# Reshaping a nanobody against ribosomal protein uL10

The surface this nanobody covers is formed by two helical stretches and an adjoining loop, where charged side chains lie among small and hydrophobic ones. It belongs to the large ribosomal subunit protein uL10 from Bacteroidota. All structures and binding outcomes here are computed predictions, not assay measurements.

Target sequence: MRKEDKGNIIAQLGEVLNEYAHFYLVDVTGLNAATTSAMRRKCFQSEIKMVVVKNTLLHKALEAAETDYTPLYDCLKGTTAVLFANTANAPAKLLKDFTKDGMPALKAAYAEEGFYVGADQLEALTAIKSKDEVIAEIVALLQSPAKNVLSALQSGGNTIHGVLKTLGERPE

Starting nanobody: QLQLVESGGGLVQAGGSMRLSCAASGTIIYYFMGWHRQAPGKQRELVAKIFDKITRYDDSVKGRFTISRDNTKNTVYLQMNSLKVEDTAVYYCAAEDIDDDSGWYWGQGTQVTVSS

The two are predicted to dock like this:
């Protein structure tokens, strides 16, 4: 690989690291061309950018980045694919559905400004909620009729005995 | 092989601004270019570095310092604003080849002194 090509790859990785909020490091060692192509298609369908890159070039790009990615450096072994996404759990869900016989395997992820190291973190990554989802849950809890049912749900088709418990002050 | 010469250091009052320059003896497009500093009695520390559009800053200078480069002049700049006494150090230009792990090239340094 020529020095110009290496420089272009590092620059491209730097741009993509800034474009996407989350990324996953995935072991793709030994995957054949057909499986790799299938993985790329699923990534494209899920708005995930898949990049297969030499670990030394990826390391250079991560070292230059504003965020301290030091927890990821020990994972830069074997054949690495990087899955970039703006939905934090999308690559985890893809991997959970796609992996057969232990490959491709999660190495690590940077998601929601946190580091997840090791293949055993996959389930935790599938459960990550976005800030929008967390805000929606907080709003739902504040508006929750945990003791009460919202009267607005009545116009939405709820039954009488399940619908009208606002602040515990309505009968039923 | 790549030689680096810093300029622009000197004495400045706190709150002031200063611009450092680093002239390289050859093309810089395939190097991570950077500025490090060493205060008296301290270890040399990264201040800022740049490759293409990728920049990284030490937290202590973020928002106050800006690194930039001019590939046609093979020159790297460090614009230092809102200077503090704590910024007093010898500032070194550094280059790291994207292809070669064996060598960082260092300039001889330029003194920056910030007086209160």
């Amino acid at each position: 690989m020529r020095k110009e090509d290496k420089g272009n790859i590092i620059a491209q990785l730097g741009e993509v690291l800034n474009e996407y909020a989350h990324f996953y490091l995935v072991d793709v060692t030994g995957l054949n061309a057909a499986t790799t192509s299938a993985m790329r298609r699923k990534c494209f369908q899920s708005e995930i950018k898949m990049v297969v890159v030499k670990n030394t070039l990826l390391h250079k790009a991560l070292e230059a980045a504003e965020t301290d990615y030091t927890p990821l450096y020990d994972c830069l072994k074997g054949t690495t694919a990087v899955l970039f996404a703006n939905t934090a759990n999308a690559p985890a869900k893809l991997l959970k559905d796609f992996t057969k016989d232990g490959m491709p395997a999660l190495k690590a992820a940077y998601a929601e400004e946190g580091f997840y190291v090791g293949a055993d973190q996959l389930e935790a990554l599938t459960a990550i909620k976005s800030k929008d989802e967390v805000i929606a849950e907080i709003v739902a809890l504040l508006q929750s009729p945990a003791k009460n049912v919202l009267s607005a749900l009545q116009s939405g088709g709820n039954t009488i005995h399940g619908v009208l418990k606002t602040l515990g002050e309505r009968p039923e | 092989q790549l030689q680096l010469v810093e300029s622009g250091g000197g004495l400045v009052q706190a709150g002031g601004s200063m611009r450092l320059s680093c002239a390289a003896s050859g093309t810089i497009i395939y190097y991570f270019m950077g500025w490090h500093r060493q205060a008296p009695g301290k270890q040399r520390e990264l201040v800022a570095k740049i490759f293409d559009k990728i920049t990284r800053y030490d937290d202590s200078v973020k928002g106050r310092f800006t690194i930039s480069r001019d590939n046609t002049k093979n020159t790297v700049y460090l614009q230092m604003n809102s200077l503090k006494v704590e910024d007093t150090a010898v500032y070194y230009c550094a280059a790291e080849d994207i292809d070669d792990d064996s060598g960082w090239y260092w300039g001889q340094g330029t003194q920056v002194t910030v007086s209160s």

Numbering runs sequentially along each chain, without an antibody scheme. Every replacement is in the binder, and each mutant is compared with the reference, the best design up to that point.

## 1. I54R/T55I

Q: Is complex formation with the target favoured or disfavoured by I54R/T55I?

A: Strongly disfavoured, the prediction says, so the starting design remains the reference. In the binder's CDR2, Ile54 rests against target Gly14 and Ala64, while Thr55 grazes target Ala64 and Glu66. The mutant cannot be placed reliably on the target. A charged arginine may suit that small nonpolar patch poorly, but either replacement could be responsible.

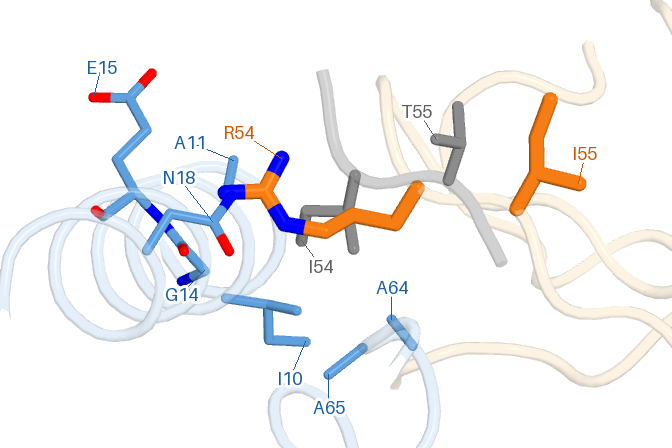
The I54R/T55I site, with old side chains in gray, new ones in orange, and target residues including Gly14, Glu15 and Ala64 in blue. Only one of the repeated predictions is pictured each time, with dashes for its possible hydrogen bonds; the text counts only contacts that most of the models share.

## 2. I54L

Q: Would the binder bind better or worse after I54L?

A: Better, as modelled, and this mutant becomes the reference. Binder Leu54 keeps the contacts with target Gly14 and Ala64 and adds Ala61 and Ala65. Leucine branches farther from the backbone than isoleucine, which probably helps it fit between the helices. Elsewhere, binder Asp100 gains a salt bridge to target Lys60, and binder Asp99 stops packing against target Lys3.

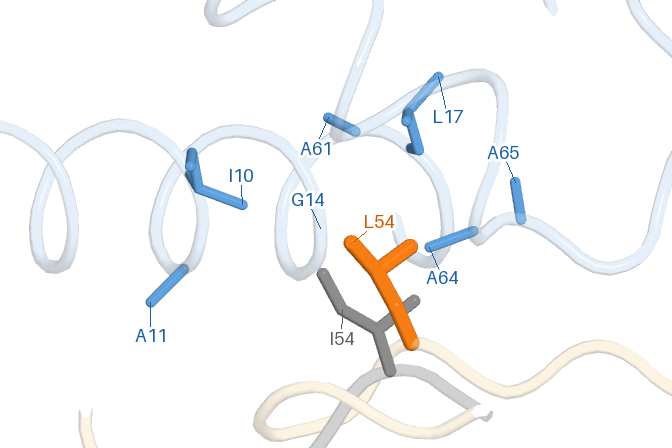
I54L among target Gly14, Ala61, Ala64 and Ala65.

## 3. F32Y

Q: After F32Y, does the binder attach to the target better than before?

A: No, it is predicted to attach far less well, and the replacement is dropped. Binder Phe32, in CDR1, lies against target Ile10, Lys60 and Ala64. With tyrosine, no dependable arrangement of the complex emerges. The added hydroxyl may crowd the site or be buried without a hydrogen-bond partner.

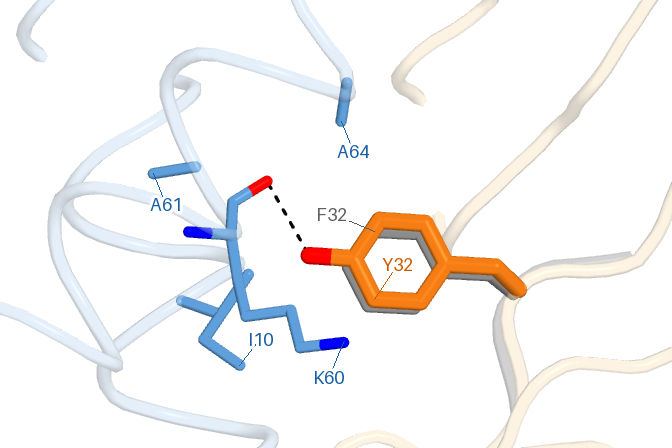
F32Y beside target Ile10, Lys60 and Ala64.

## 4. L54M

Q: Does L54M disrupt the binder's association with the target?

A: No, computed association is essentially unaffected, and the reference keeps Leu54. Methionine still meets target Gly14 and Ala64, trading Ala61 and Ala65 for Ile10. The patch seems to accept more than one hydrophobic shape.

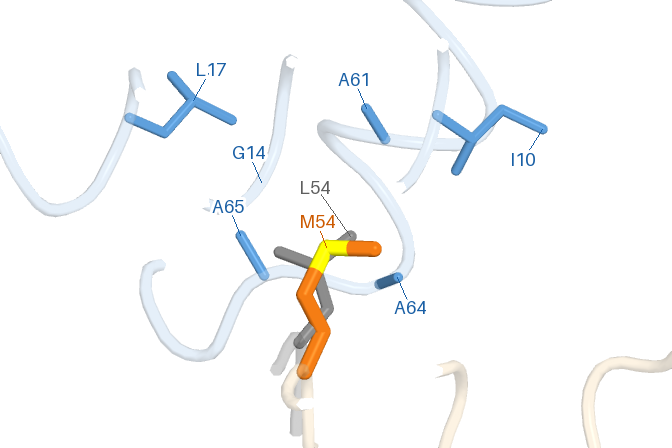
L54M with target Ile10, Gly14, Ala61 and Ala64.

## 5. F32I

Q: Which word fits the F32I mutant's binding: stronger or weaker?

A: Stronger, by prediction, so F32I joins I54L in the reference. Where phenylalanine pressed against target Ile10, Lys60 and Ala64, isoleucine only brushes Lys60, Glu63 and Ala64. Binder Lys49 and Arg56 gain hydrogen bonds to the target backbone at Glu63 and Thr67, respectively, and the arginine also meets target Glu66. Binder Leu54 loses its contact with target Ala65, and binder Asp100 its salt bridge to target Lys60. The smaller side chain may let CDR2 settle more closely against the target's loop.

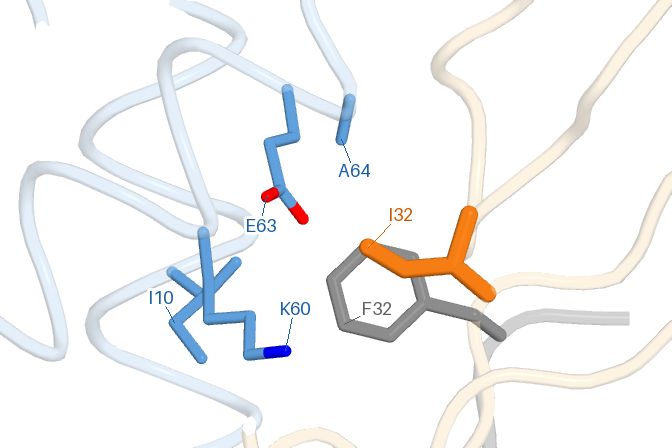
F32I near target Ile10, Lys60, Glu63 and Ala64.

## 6. D101I

Q: Does D101I favour or disfavour formation of the complex?

A: It strongly disfavours it in the prediction, and the reference stands. Binder Asp101, in CDR3, forms a salt bridge with target Lys60, which isoleucine cannot do. The mutant has no trustworthy bound structure, suggesting that this particular reference cannot spare the attraction.

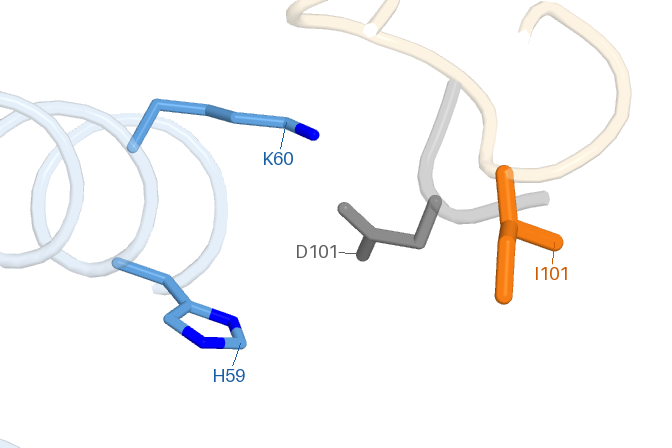
The D101I mutant laid onto the reference's pose, by target His59 and Lys60.

## 7. E96D

Q: Would binding be better or worse after E96D?

A: Worse, by computation, so the binder keeps Glu96 in CDR3. Either acid forms a salt bridge with target Lys60 and sits near the like charge of target Glu63. Binder Ile32 even gains packing against target Ala64. The contacts do not explain the decline, though the shorter aspartate may reach its partner with poorer geometry.

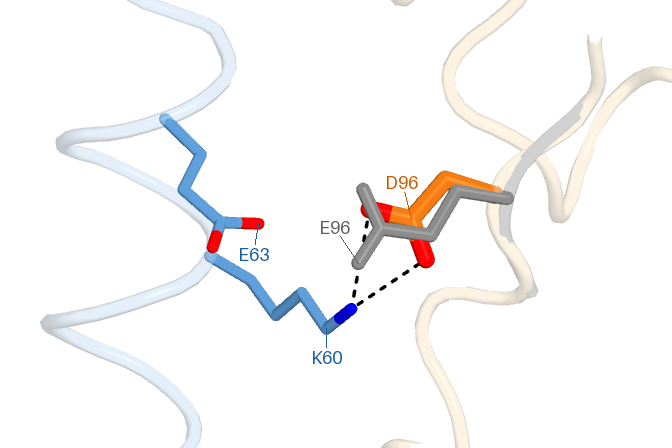
E96D with target Lys60 and Glu63.

## 8. S102D

Q: Could you say whether the binder attaches better after S102D?

A: No, it is expected to attach less well, and Ser102 stays in the binder. Neither serine nor aspartate makes a lasting target contact from this CDR3 position, so contacts offer no explanation. Another negative charge might disturb an already acidic loop.

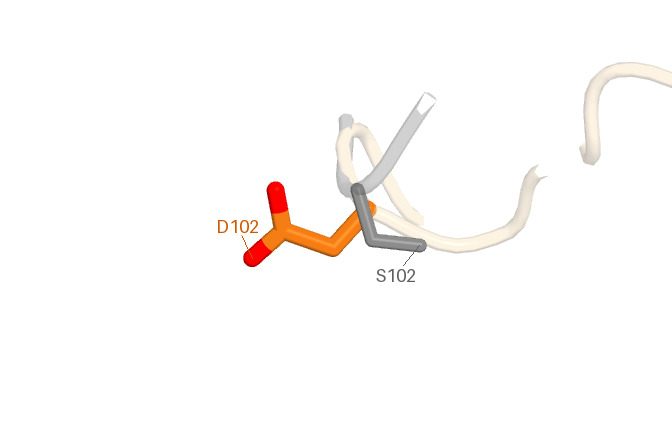
S102D, with no target residue close enough to be drawn.

## 9. T55I

Q: Does T55I on its own disrupt association with the target?

A: Yes, modelled association is weakened, and the binder retains Thr55. Threonine skims target Glu66, and isoleucine adds only a glancing contact with target Ala64. The replacement may give up a useful polar hydroxyl while burying little hydrophobic surface in return.

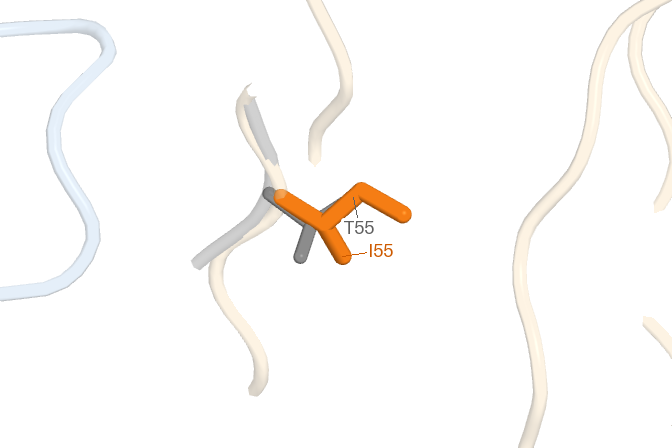
T55I, with no target residue near enough to appear.

## 10. K49N/R56T

Q: Is the K49N/R56T mutant's binding best called stronger or weaker?

A: Much weaker, as predicted, and neither replacement is kept. In the binder's CDR2, Lys49 hydrogen-bonds to the backbone of target Glu63. Binder Arg56 bonds to the target backbone at Leu62, Glu63, Ala65 and Thr67, and lies against Glu66 and Asp68. The mutant finds no convincing placement. Long, positive donors suit the exposed carbonyls at a helix end, and shorter, neutral ones probably fall short, although the two replacements cannot be judged separately.

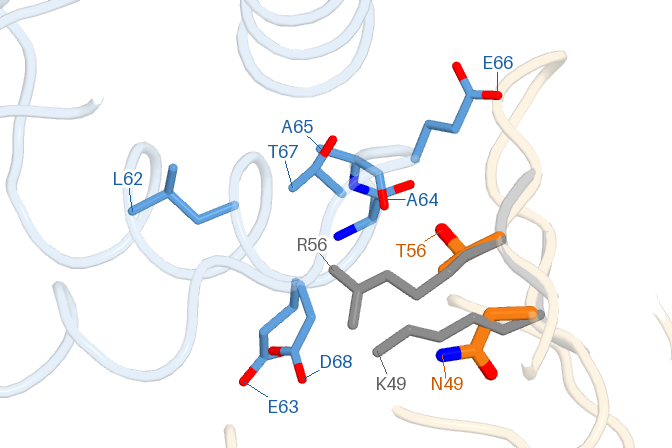
The K49N/R56T mutant laid onto the reference's pose, along target Leu62 to Asp68.

## 11. D52K/D101I

Q: Is complex formation favoured or disfavoured by D52K/D101I?

A: Strongly favoured, according to the prediction, and both replacements enter the reference. Binder Asp52, in CDR2, touched target Ala11 close to the negative Glu15. Lysine removes that like-charge pairing and rests on target Gly7 and Ala11, while binder Leu54 also gains contact with that alanine. Binder Ile101 gives up the salt bridge and only grazes target Lys60.

D101I alone fared far worse against the same reference, so adding D52K makes the difference, plausibly by relieving repulsion. Whether the isoleucine helps here or is merely tolerated is unknown.

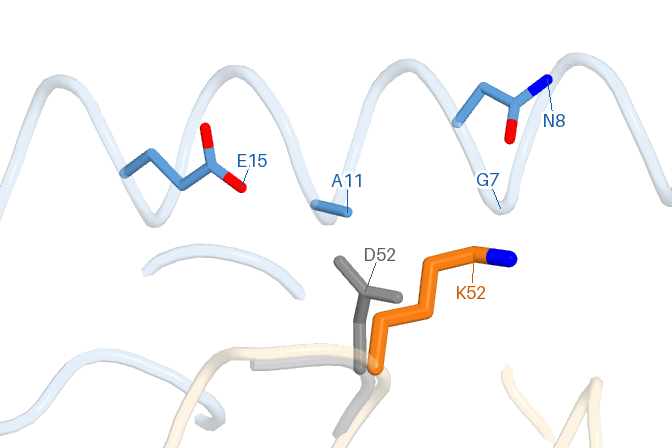
D52K facing target Gly7, Asn8, Ala11 and Glu15.

## 12. D99Y

Q: Would the nanobody bind better or worse with D99Y?

A: Far worse, as computed, and the reference is unchanged. Binder Asp99, in CDR3, lies against target Lys3 and forms salt bridges with it and with Lys6. The tyrosine mutant yields no reliable complex, probably because a bulky, neutral ring cannot stand in for a carboxylate beside these lysines.

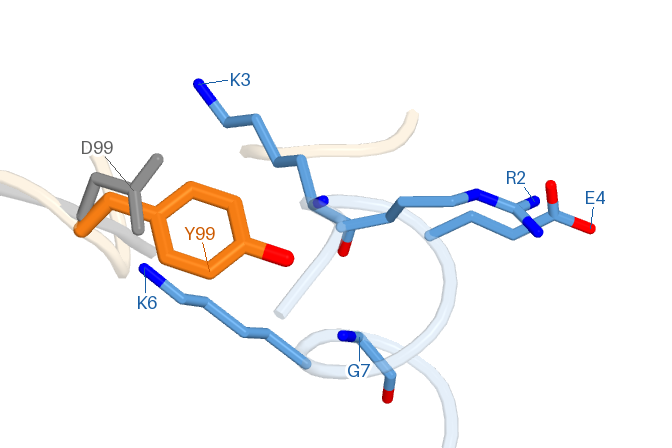
The D99Y mutant laid onto the reference's pose, near target Lys3, Glu4 and Lys6.

## 13. T55I/I101P

Q: Does the binder attach better than before once it carries T55I/I101P?

A: No, its predicted attachment is far poorer, and both replacements are dropped. Binder Thr55 only brushes target Ala64, Ala65 and Glu66, and binder Ile101 scarcely meets target Lys60, yet the mutant has no well-defined bound position. T55I was unfavourable alone in an earlier reference, and proline may distort the CDR3 backbone, but their shares are unresolved.

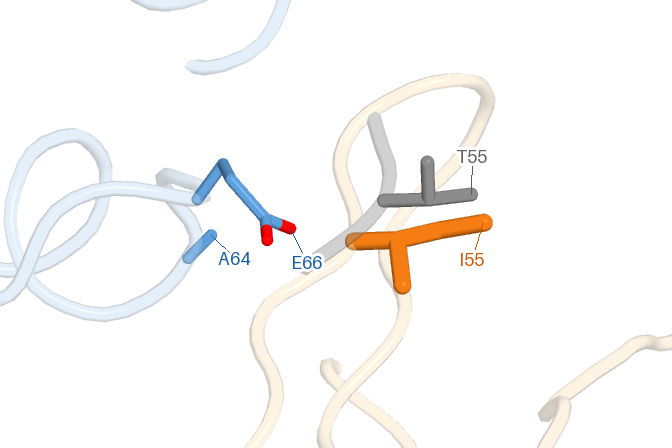
T55I next to target Ala64 and Glu66.

## 14. K52S

Q: Is association with the target disrupted by K52S?

A: No, it is expected to stay about the same, and the reference keeps Lys52. Lysine lies along target Gly7 and Ala11, whereas serine just reaches Ala11. Since a small, neutral residue does about as well, the earlier gain probably owes more to removing aspartate than to adding a positive charge.

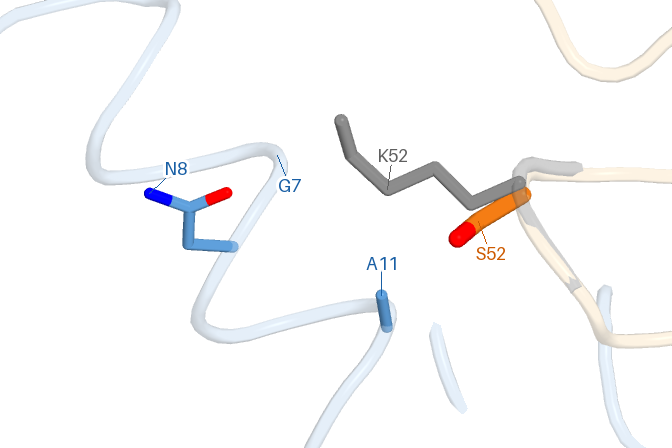
K52S beside target Gly7, Asn8 and Ala11.

## 15. I32V/D97N

Q: Stronger or weaker: which describes binding by the I32V/D97N mutant?

A: Far weaker, in the prediction, so neither replacement is carried forward. Binder Ile32 lightly touches target Lys60, Glu63 and Ala64. Binder Asp97, in CDR3, makes a salt bridge to target Lys3 and a backbone hydrogen bond to target Lys60. The mutant cannot be positioned with confidence. Losing the charge is a plausible cause, but the smaller valine may also contribute.

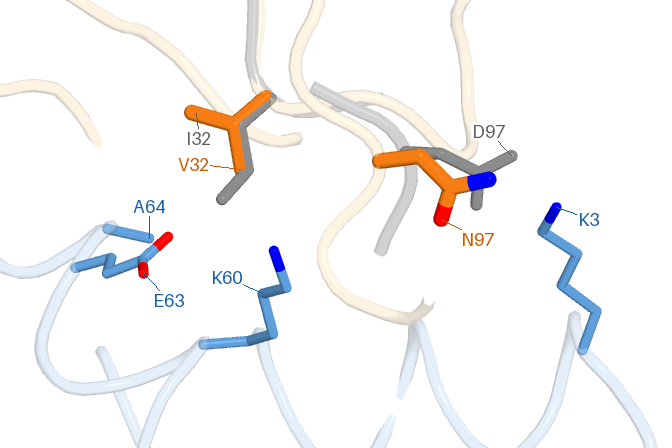
The I32V/D97N mutant laid onto the reference's pose, with target Lys3, Lys60, Glu63 and Ala64.

## What this target wants from a binder

The best design overall carries F32I/D52K/I54L/D101I. It is predicted to bind far better than the starting nanobody, with a confidently modelled interface.

Final sequence: QLQLVESGGGLVQAGGSMRLSCAASGTIIYYIMGWHRQAPGKQRELVAKIFKKLTRYDDSVKGRFTISRDNTKNTVYLQMNSLKVEDTAVYYCAAEDIDDISGWYWGQGTQVTVSS

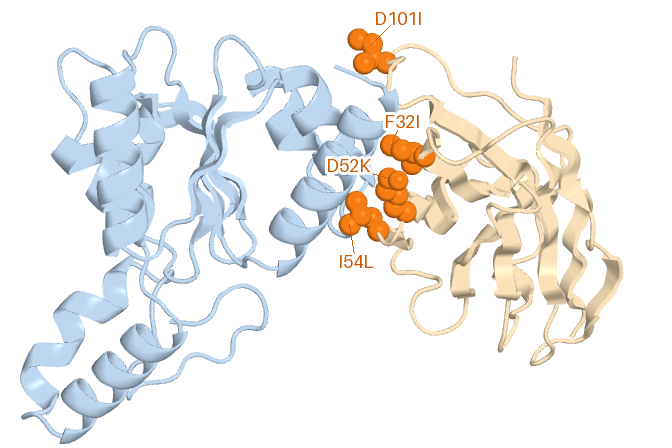
The whole final complex, with the target in pale blue, the binder in pale orange and side chains that differ from the start as orange spheres.

The predictions favour a hydrophobic centre flanked by charged contacts. Binder Phe51 and Leu54 cover target Gly7, Ile10, Ala11, Gly14 and Ala64, while binder Tyr30 and Ile98 extend the packing toward target Lys3. At binder position 54, leucine is preferred to isoleucine, and methionine does about as well as leucine. At position 32, isoleucine is preferred to either aromatic residue tried.

Around that centre, they favour acidic side chains facing the target's lysines: binder Asp97 and Asp99 toward target Lys3, the latter also reaching Lys6, and binder Glu96, rather than aspartate, toward target Lys60. They also favour keeping the binder's long donors Lys49 and Arg56 against the target backbone around Glu63, and lysine or serine at binder position 52.

The predictions argue against an acid at binder position 52 or 102, tyrosine at 32 or 99, and isoleucine at 55. I54R, K49N, R56T, I101P, I32V and D97N appear only in unfavourable pairs, so their individual effects remain open. Isoleucine at 101 depends on its setting, faring badly alone but well once the binder's Asp52 is gone.